# Reshaping a nanobody against an Enterobacteriaceae lysozyme

The surface this nanobody covers on its target, a lysozyme from Enterobacteriaceae, is part greasy and part polar. Helices supply a patch of phenylalanine, isoleucine and leucine, bordered by a glutamate, an asparagine and loops with accessible backbone. Nothing here is measured: every structure and every effect is a prediction.

The target sequence: MQISNNGIALIKRFEGCRLTAYPDPGTGGDPWTIGYGWTGKVDGKPIKPGMKIDDATADRLLRTGVVSFDQAVSKMLKVSVTQNQYDALVSLAYNIGTRALSTSTLMKKLNAGDVKGKRRLSTVWQILIFLRG

The starting nanobody: QVQLVESGGGLVQPRGSLRLSCAASGFTFSSFLFSWYRQAPGKEREMVSTISSKTGKPNYSDSVKGRFTISRDNAKNTVYLHMNSLKPEDTAVYYCNALNDLLSPWGQGTQVTVSS

A model of the two together, with the target as the first chain:
Amino acid sequence: MQISNNGIALIKRFEGCRLTAYPDPGTGGDPWTIGYGWTGKVDGKPIKPGMKIDDATADRLLRTGVVSFDQAVSKMLKVSVTQNQYDALVSLAYNIGTRALSTSTLMKKLNAGDVKGKRRLSTVWQILIFLRG
Amino acid sequence: QVQLVESGGGLVQPRGSLRLSCAASGFTFSSFLFSWYRQAPGKEREMVSTISSKTGKPNYSDSVKGRFTISRDNAKNTVYLHMNSLKPEDTAVYYCNALNDLLSPWGQGTQVTVSS
């Protein structure tokens, strides 16, 4: 499966967009961040204080950056899910990291076919939708 | 395993303020997606606020937007909910939750009562 446009929109809404570089909220410094939580290079250049981008660049960085999370979720998921559930998993991976998701109780129960795992995933999806309304 | 303990509730007059705390214990605090919920008597539990672990962006329900502020302090392993301009309809038991593991039991919560 692959993340849908609805999944991209969900990440955008949940993470928000900042067009001027800012320091990591957790450390107060590195890694510097821009767009929808992007910490990589911008057109070959590292992010520095004062760097600015436009909306189109922020969108491009997110769509490029999500590919690795999308691929990781596709590999770690061993059961069938709906597109909305898949999008929620990729959004969660983007927020907390692929390692945290792969070792989570949510992923273990979901892959074991546990009914509680599917219910927990629906809860995550409803929380992420909450941010749209 | 993450354990979450809510505190800071109490009886307050309308337009008053409270700060709720959610103390977390666990080894991956910075990678957790934290949310505040509330449940008034006879009503379903509803989400109040969330905070992104990646960008730190807060999100709020329409009913509390502009009055409540969520924050996190990774050094103290604590998530806060600053509640201002409190109304009687904010009366509820408030709960925090970390969605990474979808914690099985809800905590005891902390009671917020806004007098009429």

Numbering runs sequentially along each chain, without an antibody numbering scheme. Each design makes replacements in the binder and is compared with the incumbent, the best design so far.

## Design 1

How does the variant with S53G and G56S bind compared with the starting nanobody? Far more weakly, by prediction. In the binder's CDR2, S53 hydrogen-bonds to the target's N95, backbone included, while G56 only grazes the target's P25. Glycine removes the hydroxyl at 53, and serine may restrict the loop at 56. The variant has no reliable pose, so either could be responsible.

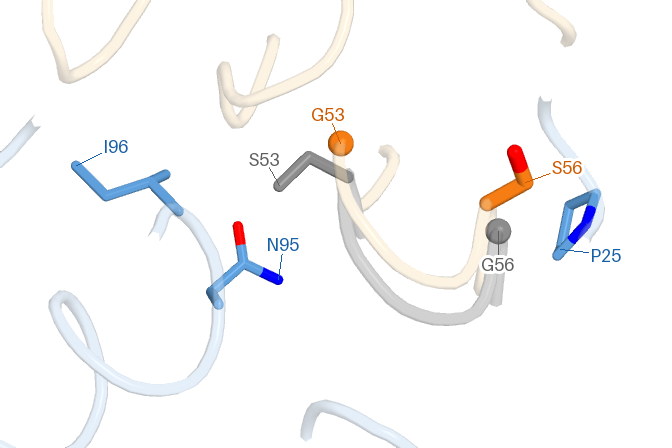
S53G and G56S laid onto the earlier pose near target P25, N95 and I96, with old side chains gray, new ones orange and target residues blue. These views use one predicted model apiece and draw its polar contacts as dashes; the discussion ignores those that don't recur across predictions.

## Design 2

How do G56I and D101Q look for binding? Poor; predicted binding deteriorates. The binder's D101, in CDR3, lies against the target's T105 and hydrogen-bonds to its backbone. Glutamine is longer and uncharged, and isoleucine puts a branched side chain where CDR2 had none. Both could disturb the fit, but the model cannot place this variant with confidence.

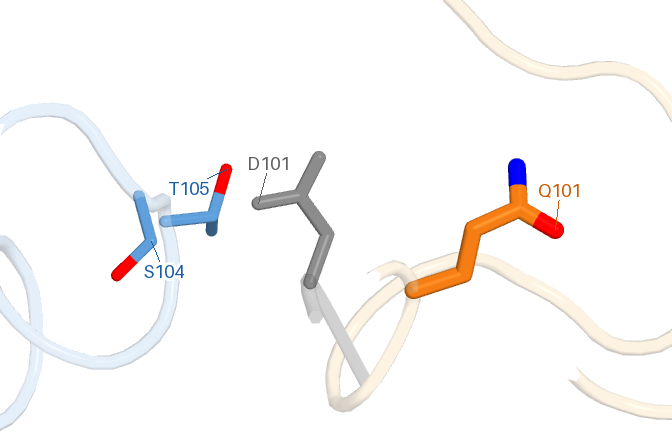
D101Q beside target S104 and T105.

## Design 3

Do L33P and T50L strengthen, weaken or preserve binding? They strengthen it, by this estimate. Both binder positions already touch the target's F14. Proline at 33, in CDR1, also reaches the target's N95, and leucine at 50, in CDR2, adds the target's F130. Trading a hydroxyl for more hydrocarbon plausibly suits this aromatic patch, although the binder's L99 loses the target's I127. The pair shares the credit and carries forward in the new incumbent.

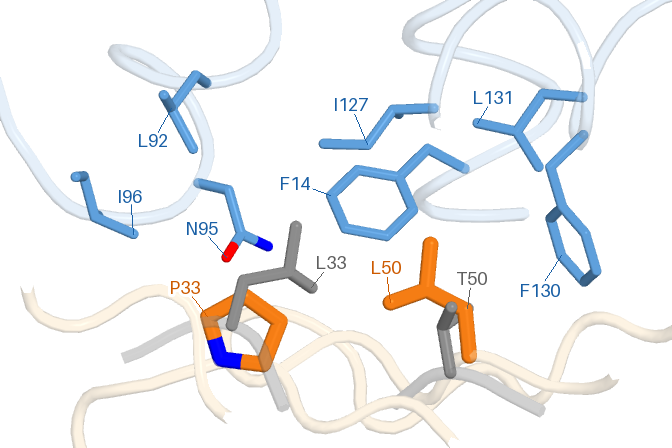
L33P and T50L among target F14, N95, I127 and F130.

## Design 4

Do N59Y and L99H damage the interface? Yes, binding likely suffers badly. In the incumbent, CDR2's N59 rests against the target's F130 and L131, and CDR3's L99 against the target's L92. Tyrosine may be too bulky and histidine too polar for these spots, though no dependable pose emerges to show it.

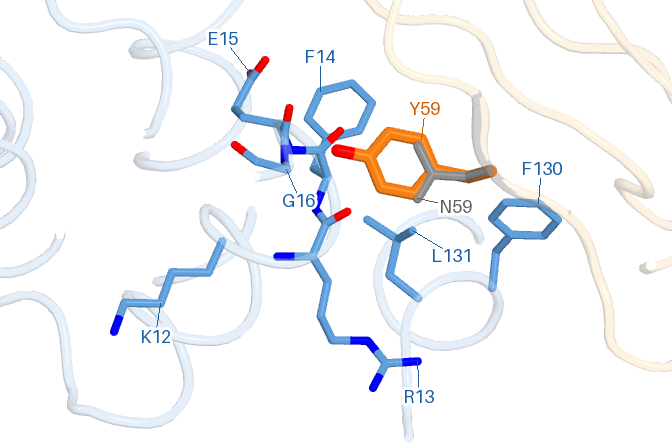
N59Y laid onto the earlier pose near target R13, F14, F130 and L131.

## Design 5

Would L50F and K54D hurt binding? Yes, severely, according to the prediction. The binder's L50 fits against the target's F14 and F130, where a rigid ring may be too much. CDR2's K54 runs along the target's E15, G37, Y94 and N95, so aspartate would bring a negative charge near a glutamate. The pose is too uncertain to confirm either explanation.

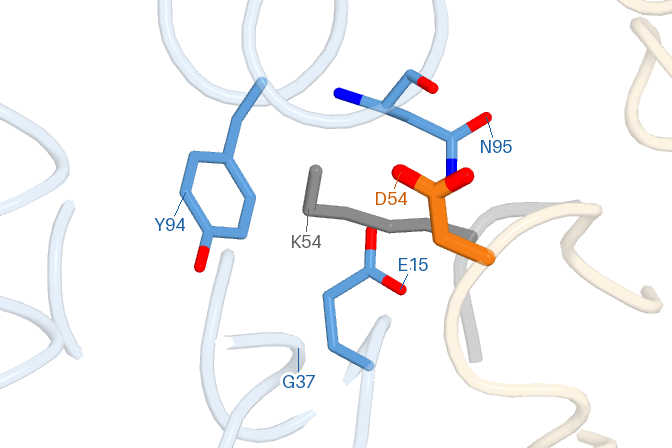
K54D laid onto the earlier pose beside target E15, G37, Y94 and N95.

## Design 6

How does the variant with K57N and N59Y compare with the incumbent? It is predicted to bind far more weakly, with no convincing pose. CDR2's K57 covers the target's E15 and G16 and hydrogen-bonds to the backbone of its R13, a reach asparagine may lack. N59Y has now appeared in two large setbacks, which makes it suspect, though it is never tested alone.

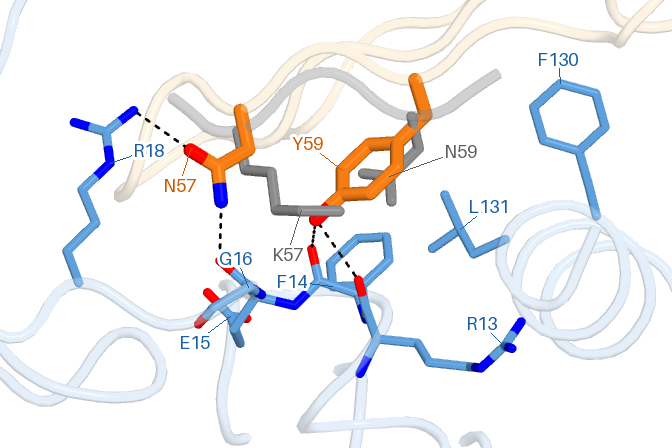
N59Y and K57N near target R13, E15, G16, F130 and L131.

## Design 7

How do L50T and S53M look for binding? Very poor; computed binding falls sharply and the pose becomes unreliable. Threonine at 50 may give up the reach to the target's F130, but the starting nanobody docks with it. That casts more suspicion on methionine at 53, which cannot reproduce serine's hydrogen bond to the target's N95.

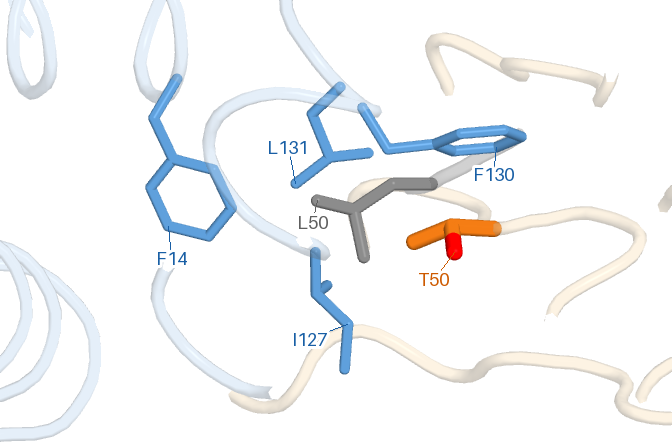
L50T facing target F14, I127, F130 and L131.

## Design 8

What is the best estimate for N59K with L102D? They weaken binding greatly, by this prediction. Both put charges beside greasy target residues: the binder's N59 touches F130 and L131, and its L102, in CDR3, touches L106. Shielding those charges from water could be costly, although the model offers no trustworthy pose to inspect.

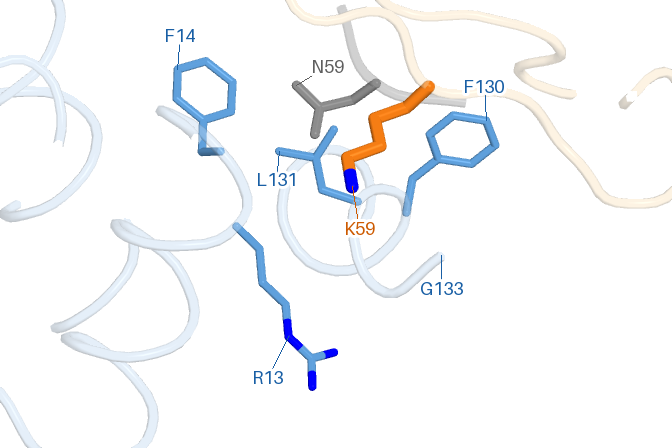
N59K near target R13, F14, F130 and L131.

## Design 9

Do K54I and K57Y damage the interface? No, they likely benefit binding. Isoleucine at 54 keeps the lysine's contacts with the target's E15, G37, Y94 and N95, so a positive charge appears dispensable here. Tyrosine at 57 still covers the target's E15 and G16, perhaps because a flat ring lies well over glycine.

The hydrogen bond to the target's R13 backbone passes from binder position 57 to N59. The binder's framework Y37 also gains a hydrogen bond to the target's Q126, and its L99 meets the target's T123. Both replacements join the incumbent.

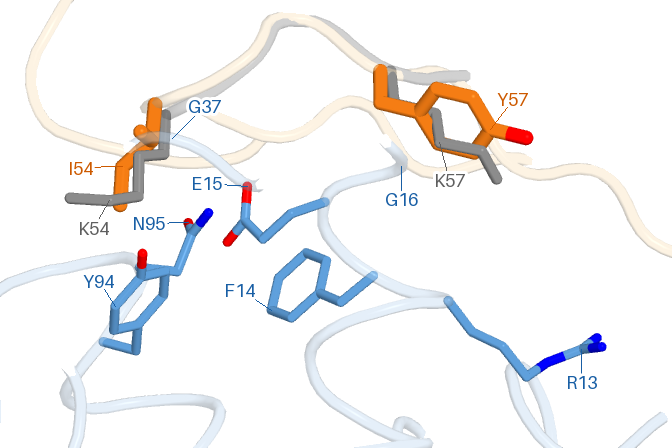
K54I and K57Y around target E15, G16, G37, Y94 and N95.

## Design 10

Would N100D and S104G, both in CDR3, hurt binding? Yes, predicted binding suffers. Aspartate at 100 settles against the target's T123, which asparagine only brushes, and binder position 104 has no lasting contact either way. The binder's D101 gains a salt bridge to the target's R120, and its S61 meets the target's F130. However, binder Y37, L50 and L99 lose target Q126, F130 and T123 respectively, which may outweigh those gains.

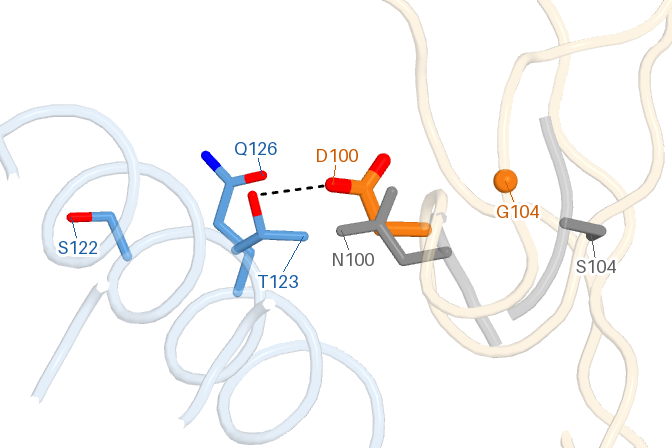
N100D and S104G near target S122, T123 and Q126.

## Design 11

How does the variant with I54R and Y57W bind compared with the incumbent? More tightly, by prediction. Arginine at 54 still lies along the target's E15, G37 and Y94, and adds hydrogen bonds to the backbone of G37 and Y94 that isoleucine's side chain cannot make. Tryptophan's broader ring at 57 extends coverage from the target's E15 and G16 to its R18.

The binder's T55 gains a backbone hydrogen bond to that R18, and its M47 and L99 pick up the target's I127 and F14. Some contacts with the target's Q126 and F130 disappear, but the pair carries forward as the new incumbent.

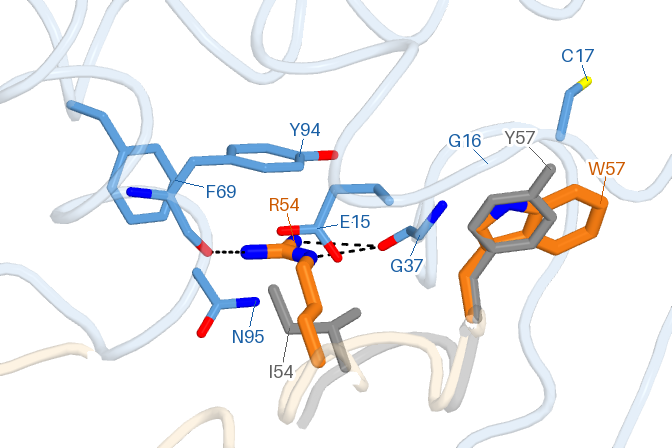
I54R and Y57W around target E15, G16, G37 and Y94.

## Design 12

How do S31T and T55V look for binding? Very poor; modelled binding deteriorates sharply. CDR1 position 31 just skims the target's I96 with either residue, so the likelier cause is in CDR2. There, T55 hydrogen-bonds to the target's E15 and R18. Valine has nearly the same shape but no hydroxyl, and it touches the target's Y22 instead. The binder's S52 also loses its hydrogen bonds to the target's E15 and N95, suggesting that these polar contacts support one another.

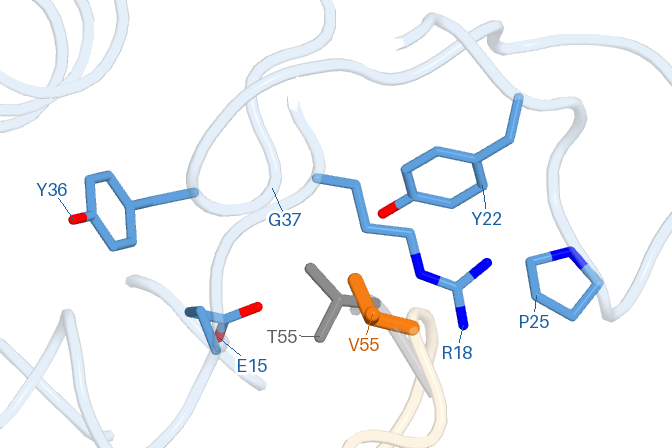
T55V near target E15, R18 and Y22.

## Design 13

Do W57K and D101K strengthen, weaken or preserve binding? They weaken it greatly, by this estimate. Lysine at 57 regains its hydrogen bond to the target's R13 backbone but gives up the target's R18. At 101, the incumbent's aspartate touches the target's S104 and hydrogen-bonds to its T105 and the backbone of T105 and L106. Lysine holds none of this. A short carboxylate probably suits the backbone NH groups at the start of this helix, which an amine cannot satisfy.

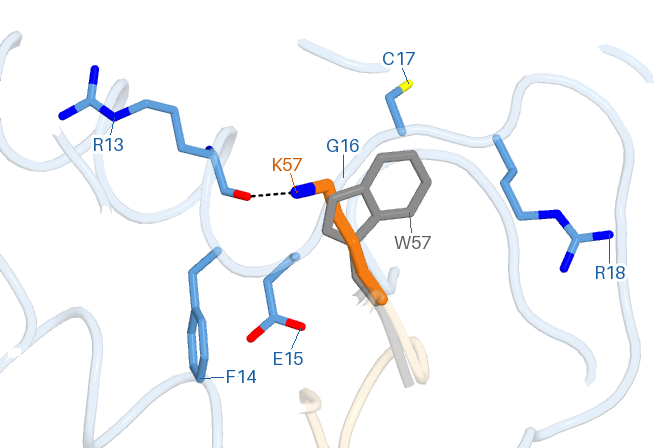
W57K beside target R13, E15, G16 and R18.

## Design 14

Do P33L and W57Y damage the interface? Yes, binding likely suffers. Each restores an earlier residue: leucine at 33 keeps the target's F14 but loses its N95, and tyrosine at 57 keeps the target's E15 and G16 but falls short of its R18. The binder's S52 and L99 also slip off the target's F14. New contacts elsewhere, including binder L50 with target F130, apparently do not compensate.

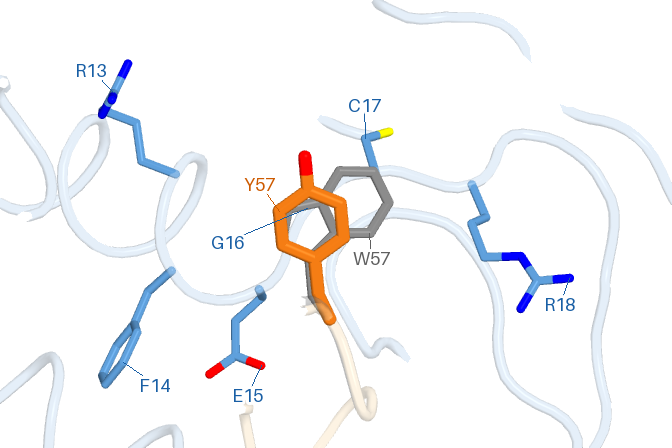
W57Y beside target E15, G16 and R18.

## Design 15

Would S52K and T55E hurt binding? Yes, predicted binding suffers heavily, and no credible pose remains. In CDR2, S52 and T55 both hydrogen-bond to the target's E15, and S52 also holds the target's N95. Lysine is probably too long for that arrangement, while glutamate would face a like charge.

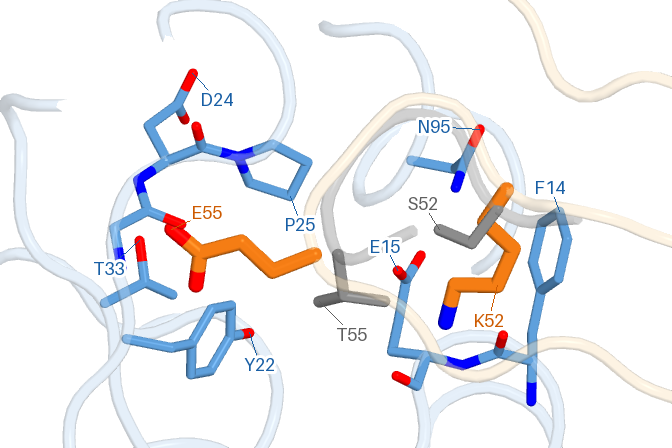
T55E and S52K laid onto the earlier pose near target F14, E15, Y22 and N95.

## Design 16

How does the variant with L50A and S52A compare with the incumbent? It is expected to bind far more weakly. Alanine at 50 hardly reaches the target's F14 and L131, both of which leucine contacts. Alanine at 52 sits against the target's F14 and E15 but loses serine's hydrogen bonds to E15 and N95. Greasy and polar contacts go together, so their costs cannot be separated.

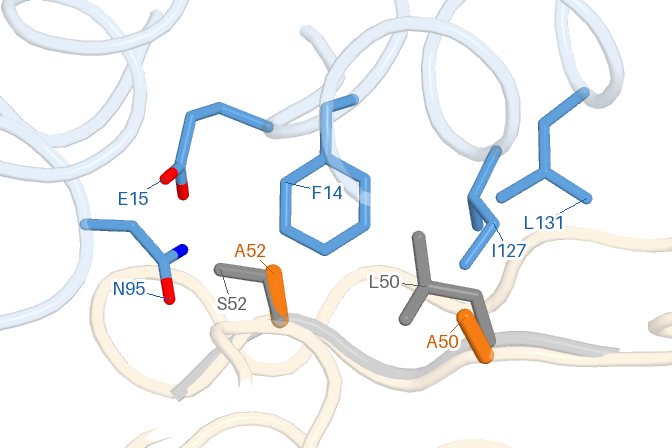
S52A and L50A near target F14, E15, N95 and L131.

## Design 17

How do P33Q and D101H look for binding? Poor; computed binding declines. Glutamine at 33, like leucine, touches the target's F14 without proline's contact to N95. Histidine at 101, like lysine, finds no stable partner, abandoning the hydrogen bonds around the target's T105. Both observations fit a preference for the incumbent's compact side chains.

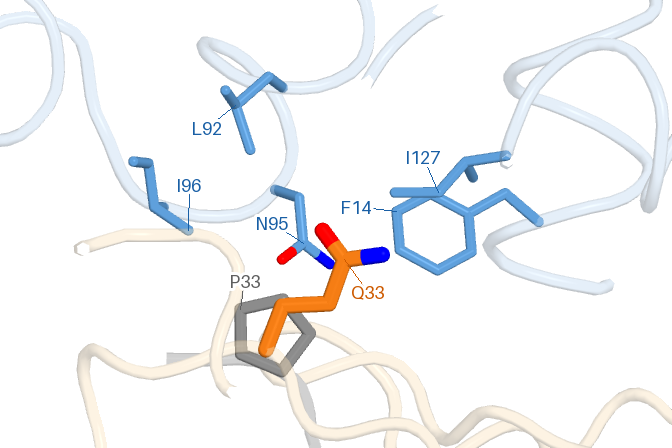
P33Q near target F14, N95 and I96.

## Design 18

What is the best estimate for S52D with L99I? They weaken binding greatly, by this prediction. Aspartate at 52 would set a negative charge against the target's E15, where serine makes a hydrogen bond. Isoleucine at 99 stays greasy but branches closer to the backbone, which may alter the fit against the target's F14 and I127. With no well-defined pose, both explanations remain tentative.

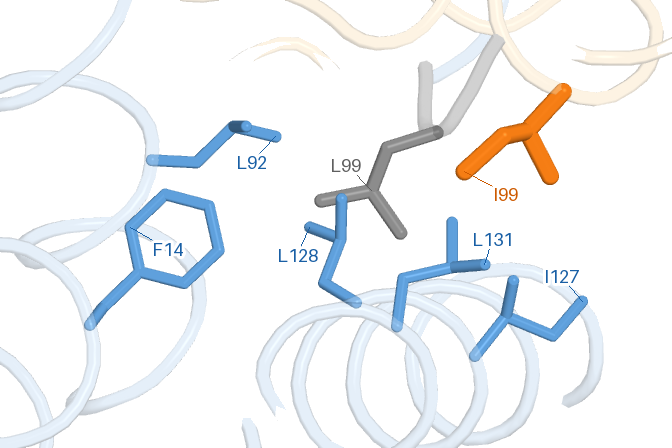
L99I near target F14, L92 and I127.

## What this lysozyme wants from a binder

The best design overall is design 11, which differs from the start by L33P, T50L, K54R and K57W. It is predicted to bind far better than the starting nanobody, with a confidently modelled interface.

Its sequence: QVQLVESGGGLVQPRGSLRLSCAASGFTFSSFPFSWYRQAPGKEREMVSLISSRTGWPNYSDSVKGRFTISRDNAKNTVYLHMNSLKPEDTAVYYCNALNDLLSPWGQGTQVTVSS

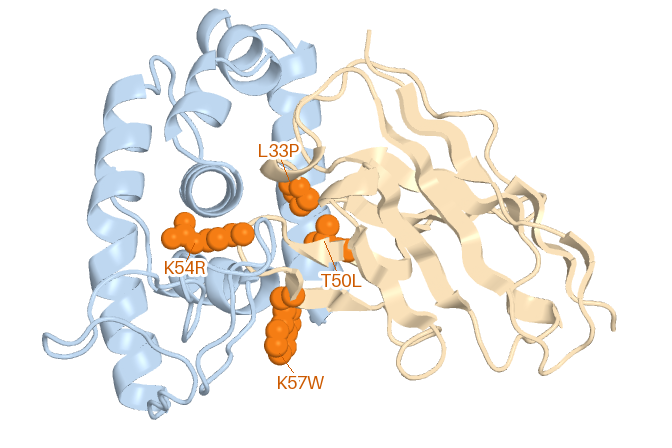
The final complex, with the target pale blue, the binder pale orange and side chains that differ from the start as orange spheres.

The predictions favor nonpolar cover for the target's F14, I127 and L131, supplied by the binder's P33, M47, L50 and L99. They also favor small hydroxyl side chains at binder positions 52, 53 and 55, hydrogen-bonding to the target's E15 and N95.

Around that core, the preferred binder residues are arginine at 54 for the backbone of target G37 and Y94, and tryptophan at 57 across target E15, G16 and R18. Asparagine at 59 holds the target's R13 backbone, and aspartate at 101 holds the backbone of its T105 and L106.

The predictions argue against removing those hydroxyls, placing acidic residues near the target's E15, shrinking binder position 50 to alanine, enlarging 59, or replacing G56 or D101. Because every replacement comes with a partner, these are preferences inferred from pairs and their contacts.